# Side-chain swaps in a minibinder against RuvC

The target is the Holliday junction resolvase RuvC from Azospirillum.

Target sequence: MMAGGVLALDLATNTGWALGRLPLQPLLPIEARVQKPPQPMSGWVRFGAPGCSVGAFADAAERWGRAFLTEHQPTGMIIEKPILPQETNPDTVLKLNGLAAVFLMLAHRFSIRWVRNAQPSTVKKSFCGRGGPGKEGVQAECLARGWRFATDDEADALALLDYAGHLAAKERAAA

Starting binder sequence: MTIRLKPGLYALLVIAPSGDFAAGMHHPGEADEDDIEAVFDDMMALAKDRASAEEAERRFEEIVRKFQ

Predicted structure:
């Protein structure tokens, strides 16, 4: 049970995030289906200028993350690690691997107790299901729900947040 | 700093003392699609530029004026 919101982070060069209270009530009664529930808050963020040092990148991420956690005080965090590009740049590898460490450190410092990781394939299967919009995946499902997004990574973060709701519900049922 | 550009549409620039910055945008899901696309183009261009923090700040202020 998360009394506050959950921050979902799709860590990438253009990091996507979504924030919402769980469960995202997945279904409204039929009589209320003409009113769509509000989309969770979501956005994207990039850290540091292109070509900045690994340290500068991590510093910008820490500053953004600290400010975000201070303002919104989520009680849960779920992270989808970046898929590393075919390795052309060691600095990029360090930057993207380091993002998870930065945000896990922040979660520790803010005493966030519900912290989980997710695999992209698991999230996609959960969010899109077998009978979902299917072939287009996460973005198509976001659109079907009436959810707006500016980037692929923002859409993925919204899907990750939805998955966190299912995961949390599963954990409650097993308690 | 986070600035509201339009109902339901926010832009963000955070500058560290070291001169590093983070740039982004967010919305609570109410913003018009055309506004989202236009702000995205400008903010992503800012975020991808090799500008100094001072230049990024000037460009951010220009974006704010453009959309408010």
């Amino acid at each position: 049970m998360m009394a506050g919101g959950v921050l979902a982070l799709d860590l990438a060069t253009n990091t996507g995030w979504a924030l919402g209270r769980l469960p995202l009530q997945p279904l409204l009664p039929i009589e209320a289906r003409v009113q769509k529930p509000p989309q969770p808050m979501s956005g994207w963020v990039r850290f540091g200028a292109p070509g900045c040092s690994v340290g500068a990148f991590a510093d910008a991420a820490e500053r953004w993350g600290r400010a975000f956690l201070t303002e919104h005080q989520p009680t849960g965090m779920i992270i989808e690690k970046p898929i590393l590009p075919q390795e052309t740049n060691p600095d990029t590898v360090l930057k993207l691997n380091g993002l998870a460490a930065v945000f896990l450190m922040l979660a520790h410092r803010f005493s966030i107790r519900w912290v989980r990781n997710a695999q992209p394939s698991t999230v996609k299967k959960s969010f899109c299901g077998r009978g979902g919009p299917g072939k287009e995946g996460v973005q198509a499902e976001c659109l079907a729900r009436g959810w707006r997004f500016a980037t692929d990574d923002e859409a993925d973060a919204l899907a990750l947040l939805d998955y966190a709701g299912h995961l949390a519900a599963k954990e409650r049922a097993a308690a | 700093m986070t600035i509201r550009l339009k109902p339901g549409l926010y832009a963000l620039l955070v500058i560290a003392p070291s001169g590093d910055f983070a740039a982004g945008m967010h919305h609570p899901g109410e913003a018009d699609e055309d506004d989202i696309e236009a702000v995205f183009d400008d903010m992503m261009a800012l975020a991808k530029d090799r500008a100094s923090a001072e230049e990024a700040e000037r460009r951010f202020e220009e974006i704010v004026r453009k959309f408010q």

Every structure here is modelled rather than measured, so read each effect on binding as a prediction.

## The first helix and the start of the third strand

Following I36V, the binder is predicted to hold the target less tightly than the starting design, our first baseline. I36, in the binder's first helix, rests against target A150. The shorter valine makes no lasting contact, and the salt bridge from binder E33 to target R148 also disappears, which may account for part of the loss.

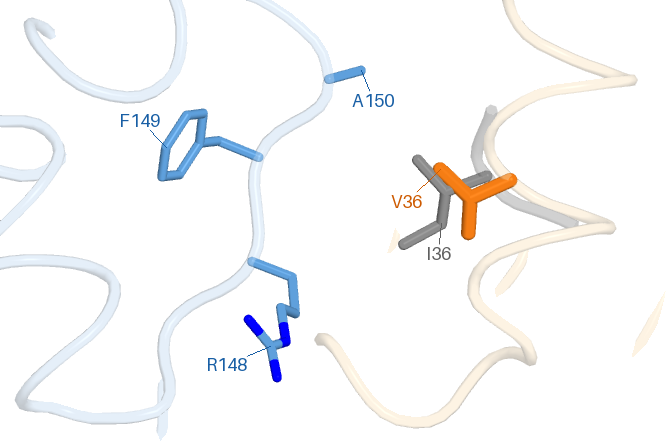
I36V near target R148, F149 and A150, with the old side chain in gray, the new one in orange and target residues in blue. Each close-up shows one of several predicted models, with close polar atoms joined by dashes; the description keeps to bonds found in a majority of the models.

Incorporating D20N is expected to leave affinity about the same. D20, in the binder's third strand, lies against target A56. Asparagine keeps that contact, reaches target G48 and hydrogen-bonds to the backbone of target A49 and A56. The added bonds bring no clear benefit, and the baseline keeps D20.

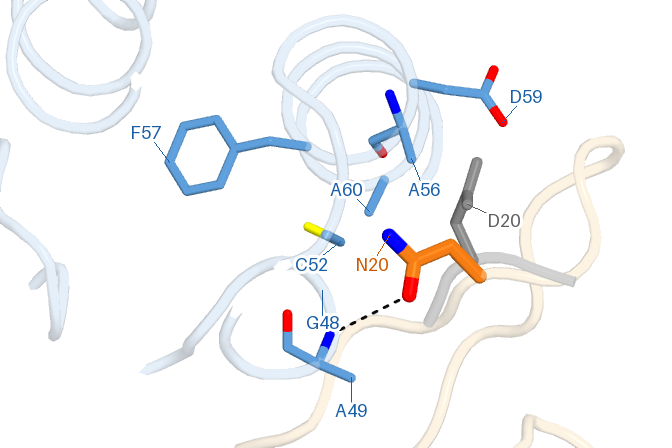
D20N among target G48, A49, A56 and D59.

Once M44L is introduced, the design becomes a far weaker binder in the prediction. M44 extends from the binder's first helix onto target W44 and R46, whereas the leucine variant cannot be placed reliably on the target. Leucine is also hydrophobic, so the slender, flexible shape of methionine may be what matters.

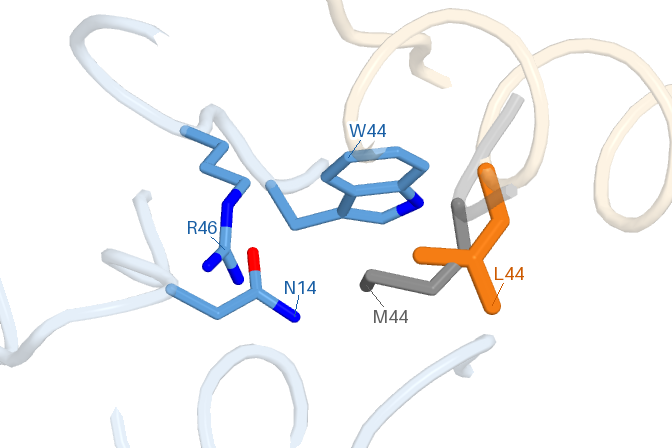
M44L beside target N14, W44 and R46.

The D20I variant loses a great deal of predicted affinity. Its binding position is too uncertain to show what replaces the contact with target A56. Since aspartate and asparagine both serve, this site probably prefers a small polar group to a branched hydrocarbon.

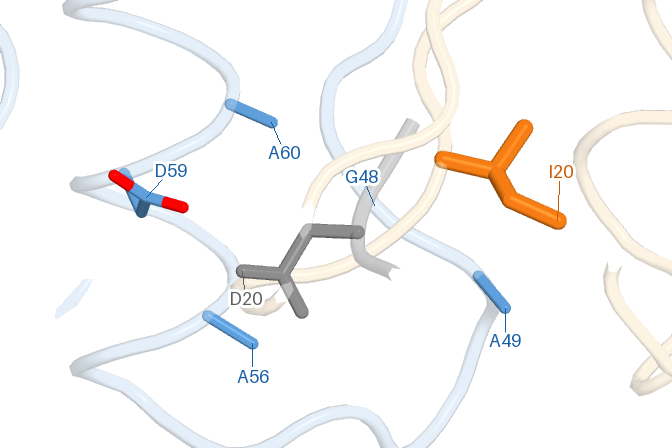
D20I overlaid on the earlier design's pose, near target G48, A56 and D59.

## Around the target's 44–50 segment and nearby helix

Following D49S, the binder is predicted to grip the target more tightly. Both the old and the new loop residue only graze target A49 and P50, so the contacts do not explain the gain. D49S joins the baseline.

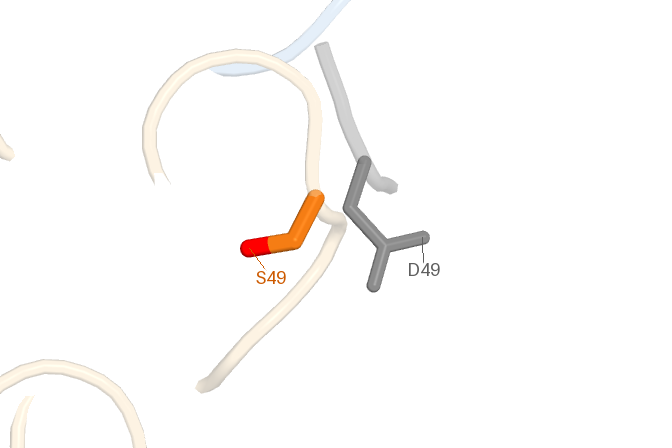
D49S, with no target residue near enough to be drawn.

Incorporating A16L reduces predicted affinity. A16, in the binder's second strand, fits against D59 and R63 of a target helix. Leucine meets target A60 and R63 instead, while binder V14 loses target R63 and W64, and binder S18 loses its hydrogen bond to target D59. The extra bulk seems to push these neighbors away from the helix.

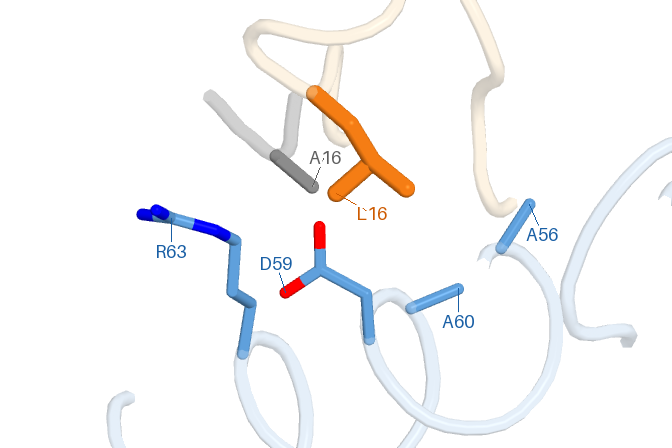
A16L facing target A56, D59, A60 and R63.

Once M44F is introduced, the design is expected to be a much weaker binder. The ring keeps methionine's contact with target W44 but trades target R46 for N14. Binder K48 also moves away from the like charge of target R46, evidently without compensating. Together with M44L, this suggests a need for an unbranched, flexible chain.

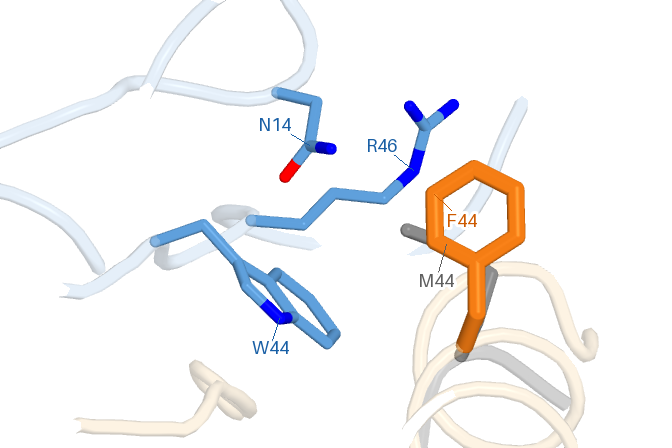
M44F beside target N14, W44 and R46.

The M43H variant suffers a large loss of computed affinity. M43, in the binder's first helix, leans on target W44, and with histidine no dependable complex emerges. A stiff, polar ring is plausibly a poor substitute for methionine against tryptophan.

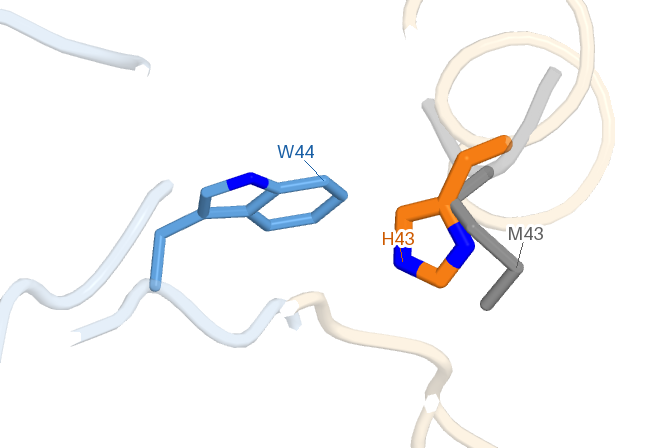
M43H overlaid on the earlier design's pose, next to target W44.

Following A23P, predicted binding is far looser. A23, in the binder's third strand, pairs its backbone with that of target R46, and proline retains a backbone hydrogen bond there. The losses lie elsewhere: binder A16, M44 and A47 part from target R63, R46 and W44, respectively. Proline restricts the backbone and lacks an amide hydrogen, so it may distort the sheet that positions those residues.

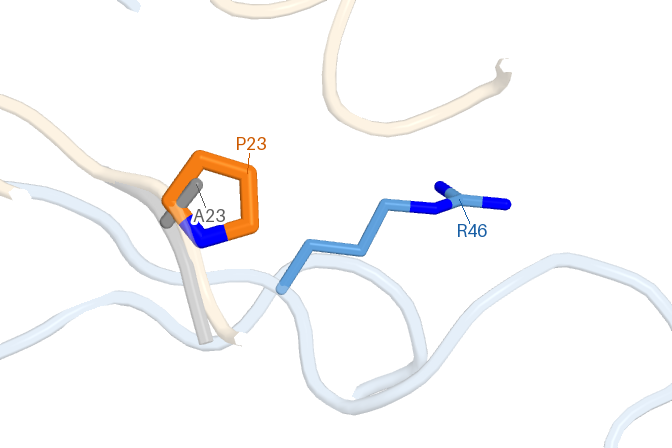
A23P opposite target R46.

## The surface by target W44 and the flanking loops

Incorporating F40R boosts predicted affinity. In the baseline, F40 of the binder's first helix touches target W44 and T151. Arginine keeps both, also contacts target A150 and hydrogen-bonds to its backbone. Its flexible hydrocarbon stem may suit this surface better than a rigid ring does. F40R is carried forward with D49S.

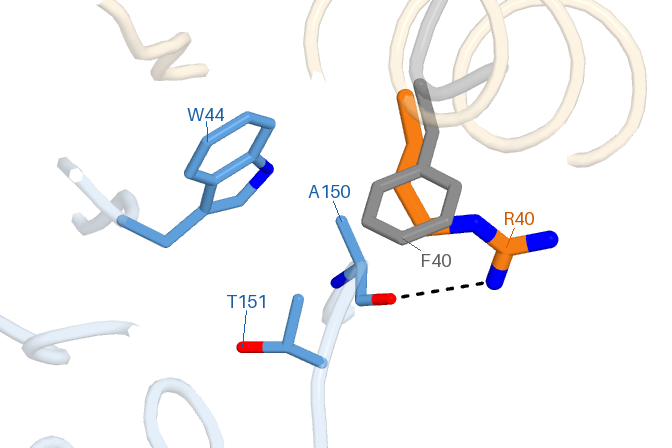
F40R against target W44, A150 and T151.

Once R40A is introduced, the modelled binder becomes weaker. Alanine only brushes target W44 and A150, giving up arginine's packing and hydrogen bond. Contacts elsewhere are both gained and lost, but the simplest reading is that a methyl group is too short for this site.

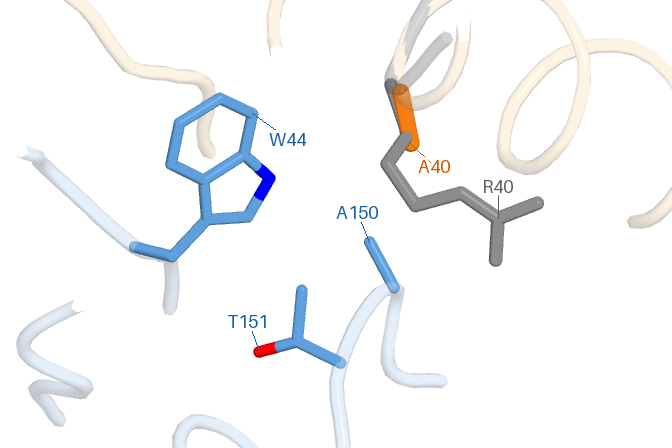
R40A near target W44, A150 and T151.

The R50D variant roughly keeps its predicted affinity. Binder loop residue R50 hydrogen-bonds to the backbone of target P50, while aspartate merely skims target A49. Binder A16 also loses target R63. Neither contact appears essential, and with no gain from the swap, R50 stays.

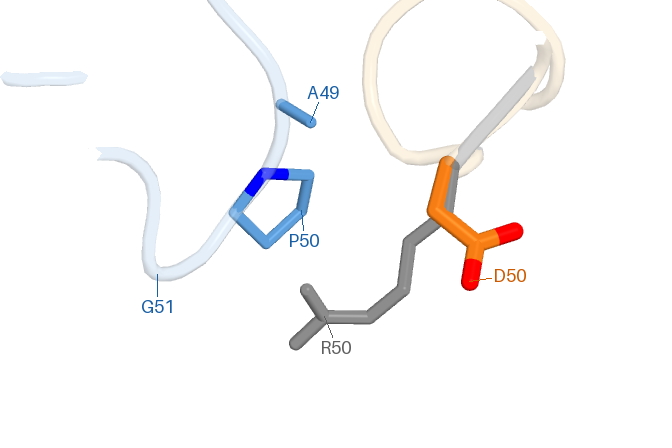
R50D beside target A49, P50 and G51.

Following A31L, the binder is expected to bind far less tightly. A31, in a binder loop, uses its backbone to hydrogen-bond with target R148. Leucine replaces that bond with packing against target Q39 and R148. A small residue may be needed to let the loop's backbone approach.

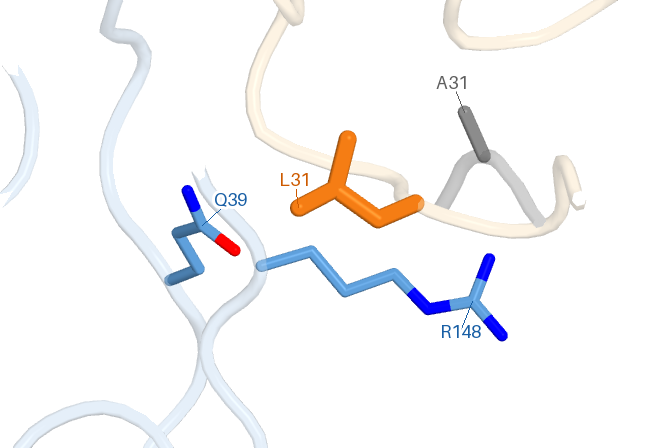
A31L near target Q39 and R148, with the old binder overlaid on the new pose.

Incorporating A47L sharply reduces computed affinity. A47, in the binder's first helix, touches target R46, and leucine reaches target W44 as well. However, binder A16 loses target R63 and binder E33 loses target R148. The larger side chain probably acts as a wedge, shifting distant parts of the interface.

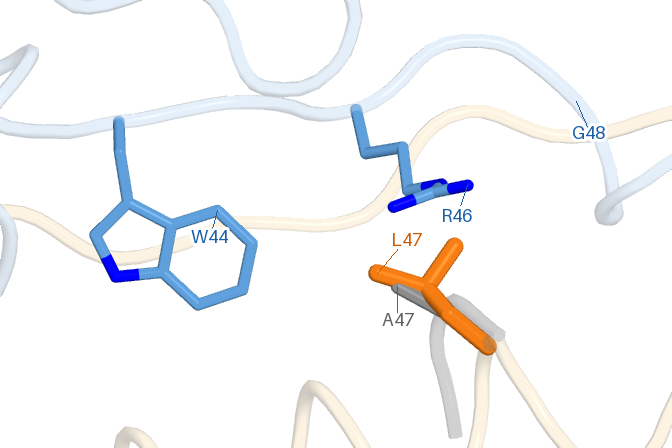
A47L facing target W44, R46 and G48.

## The third strand and the loop and helix beyond it

Once P28N is introduced, the design becomes a far tighter binder in the prediction. P28, in the loop just after the binder's third strand, has only glancing contact with target Q39 and M41. Asparagine is similarly peripheral, also brushing target P40, so direct contacts do not explain the gain. Relief of proline's backbone constraint is one possibility. P28N joins F40R and D49S in the baseline.

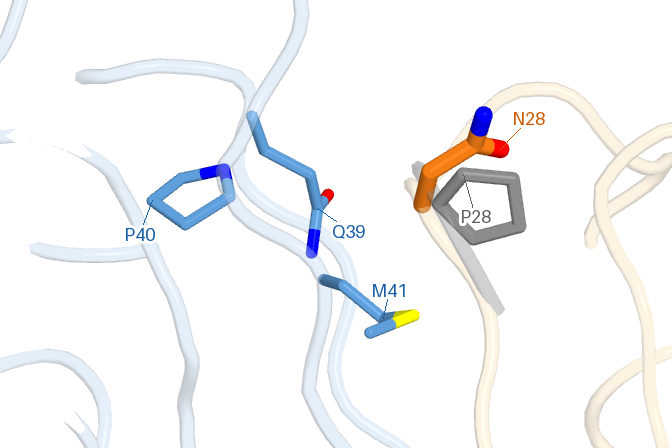
P28N beside target Q39, P40 and M41.

The G24T variant loses much of its predicted affinity. G24, in the binder's third strand, scarcely meets target W44 and V45. Threonine hydrogen-bonds to the backbone of target W44 and presses on target V45 and W64. Although other contacts also form, binder L12, M25 and R40 lose target W64, A150 and T151, respectively. There seems to be too little room here for a branched side chain.

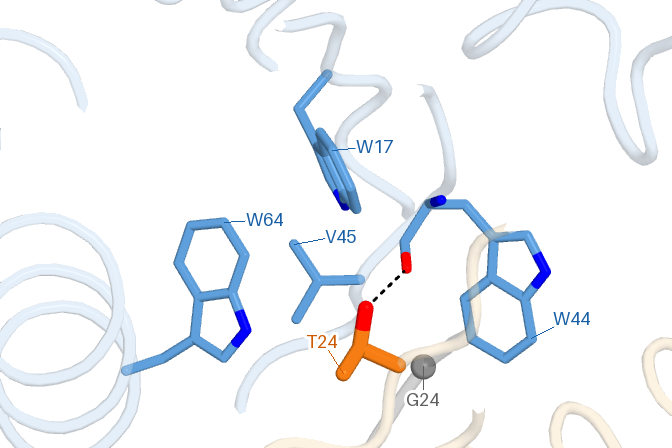
G24T among target W17, W44, V45 and W64.

Following I36T, the binder is predicted to bind about as tightly as the baseline. Binder I36 now only grazes target R148 and A150, and threonine makes no lasting contact, while the backbone of binder G29 gains a hydrogen bond to target R148. The contrast with I36V may arise because this baseline depends less on isoleucine and already lacks the binder's E33 salt bridge. I36 is retained.

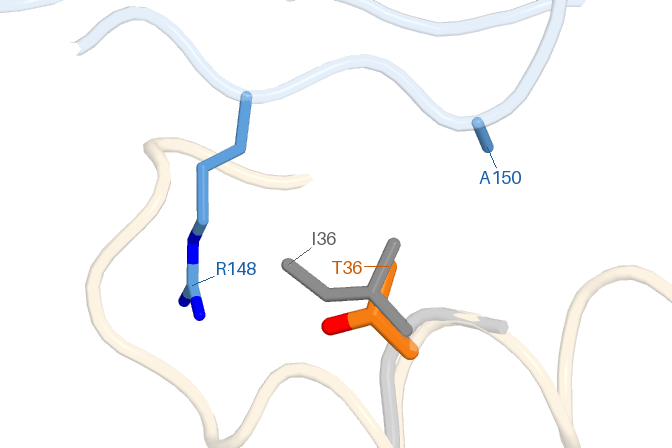
I36T near target R148 and A150.

Incorporating R40L leaves expected affinity essentially unchanged. Leucine covers target W44 and A150 but lacks arginine's hydrogen bond and its contact with target T151. Meanwhile, binder N28 pairs its backbone with target Q39, and binder E33 forms a salt bridge with target R148. Either these compensate, or aliphatic packing matters more at position 40 than charge does. The baseline keeps R40.

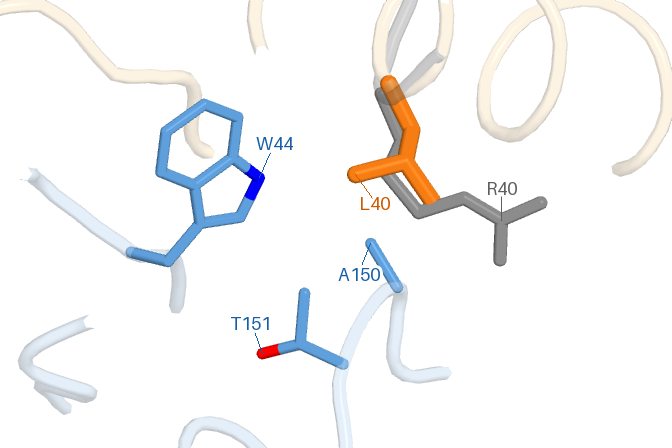
R40L against target W44, A150 and T151.

## The whole interface

The best design is P28N/F40R/D49S. It is predicted to bind far more tightly than the start, and its interface is modelled with confidence.

Final binder sequence: MTIRLKPGLYALLVIAPSGDFAAGMHHNGEADEDDIEAVRDDMMALAKSRASAEEAERRFEEIVRKFQ

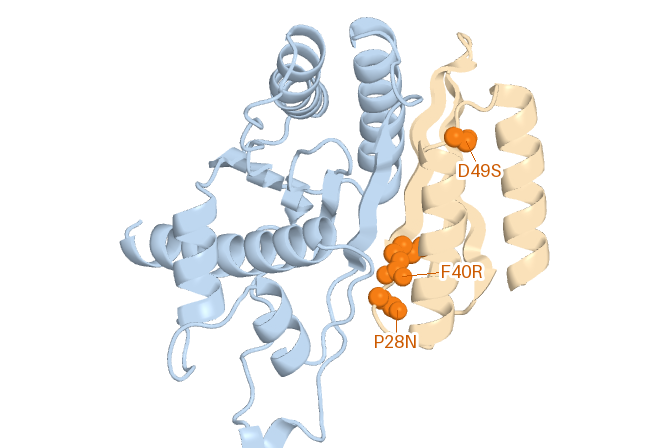
The final complex, with the target in pale blue, the binder in pale orange and side chains that differ from the start as orange spheres.

The predictions favor a binder that pairs a strand with the target, using the backbones of F21, A23, M25 and H27 to meet target G48, R46, W44 and S42. On one side, binder L12, V14 and S18 engage the target helix bearing D59, R63 and W64. On the other, the binder's first helix covers target W44, preferably with methionine at 43 and 44 and a sizeable nonaromatic side chain, arginine or leucine, at 40.

Around this core, the models favor alanine at binder positions 16, 31 and 47, glycine at 24, and aspartate or asparagine at 20. In the binder's loops, they prefer asparagine to proline at 28 and serine to aspartate at 49, though neither makes much direct contact. They argue against proline at 23, isoleucine at 20, alanine at 40, and extra bulk at the small positions, where a new local contact can cost existing ones.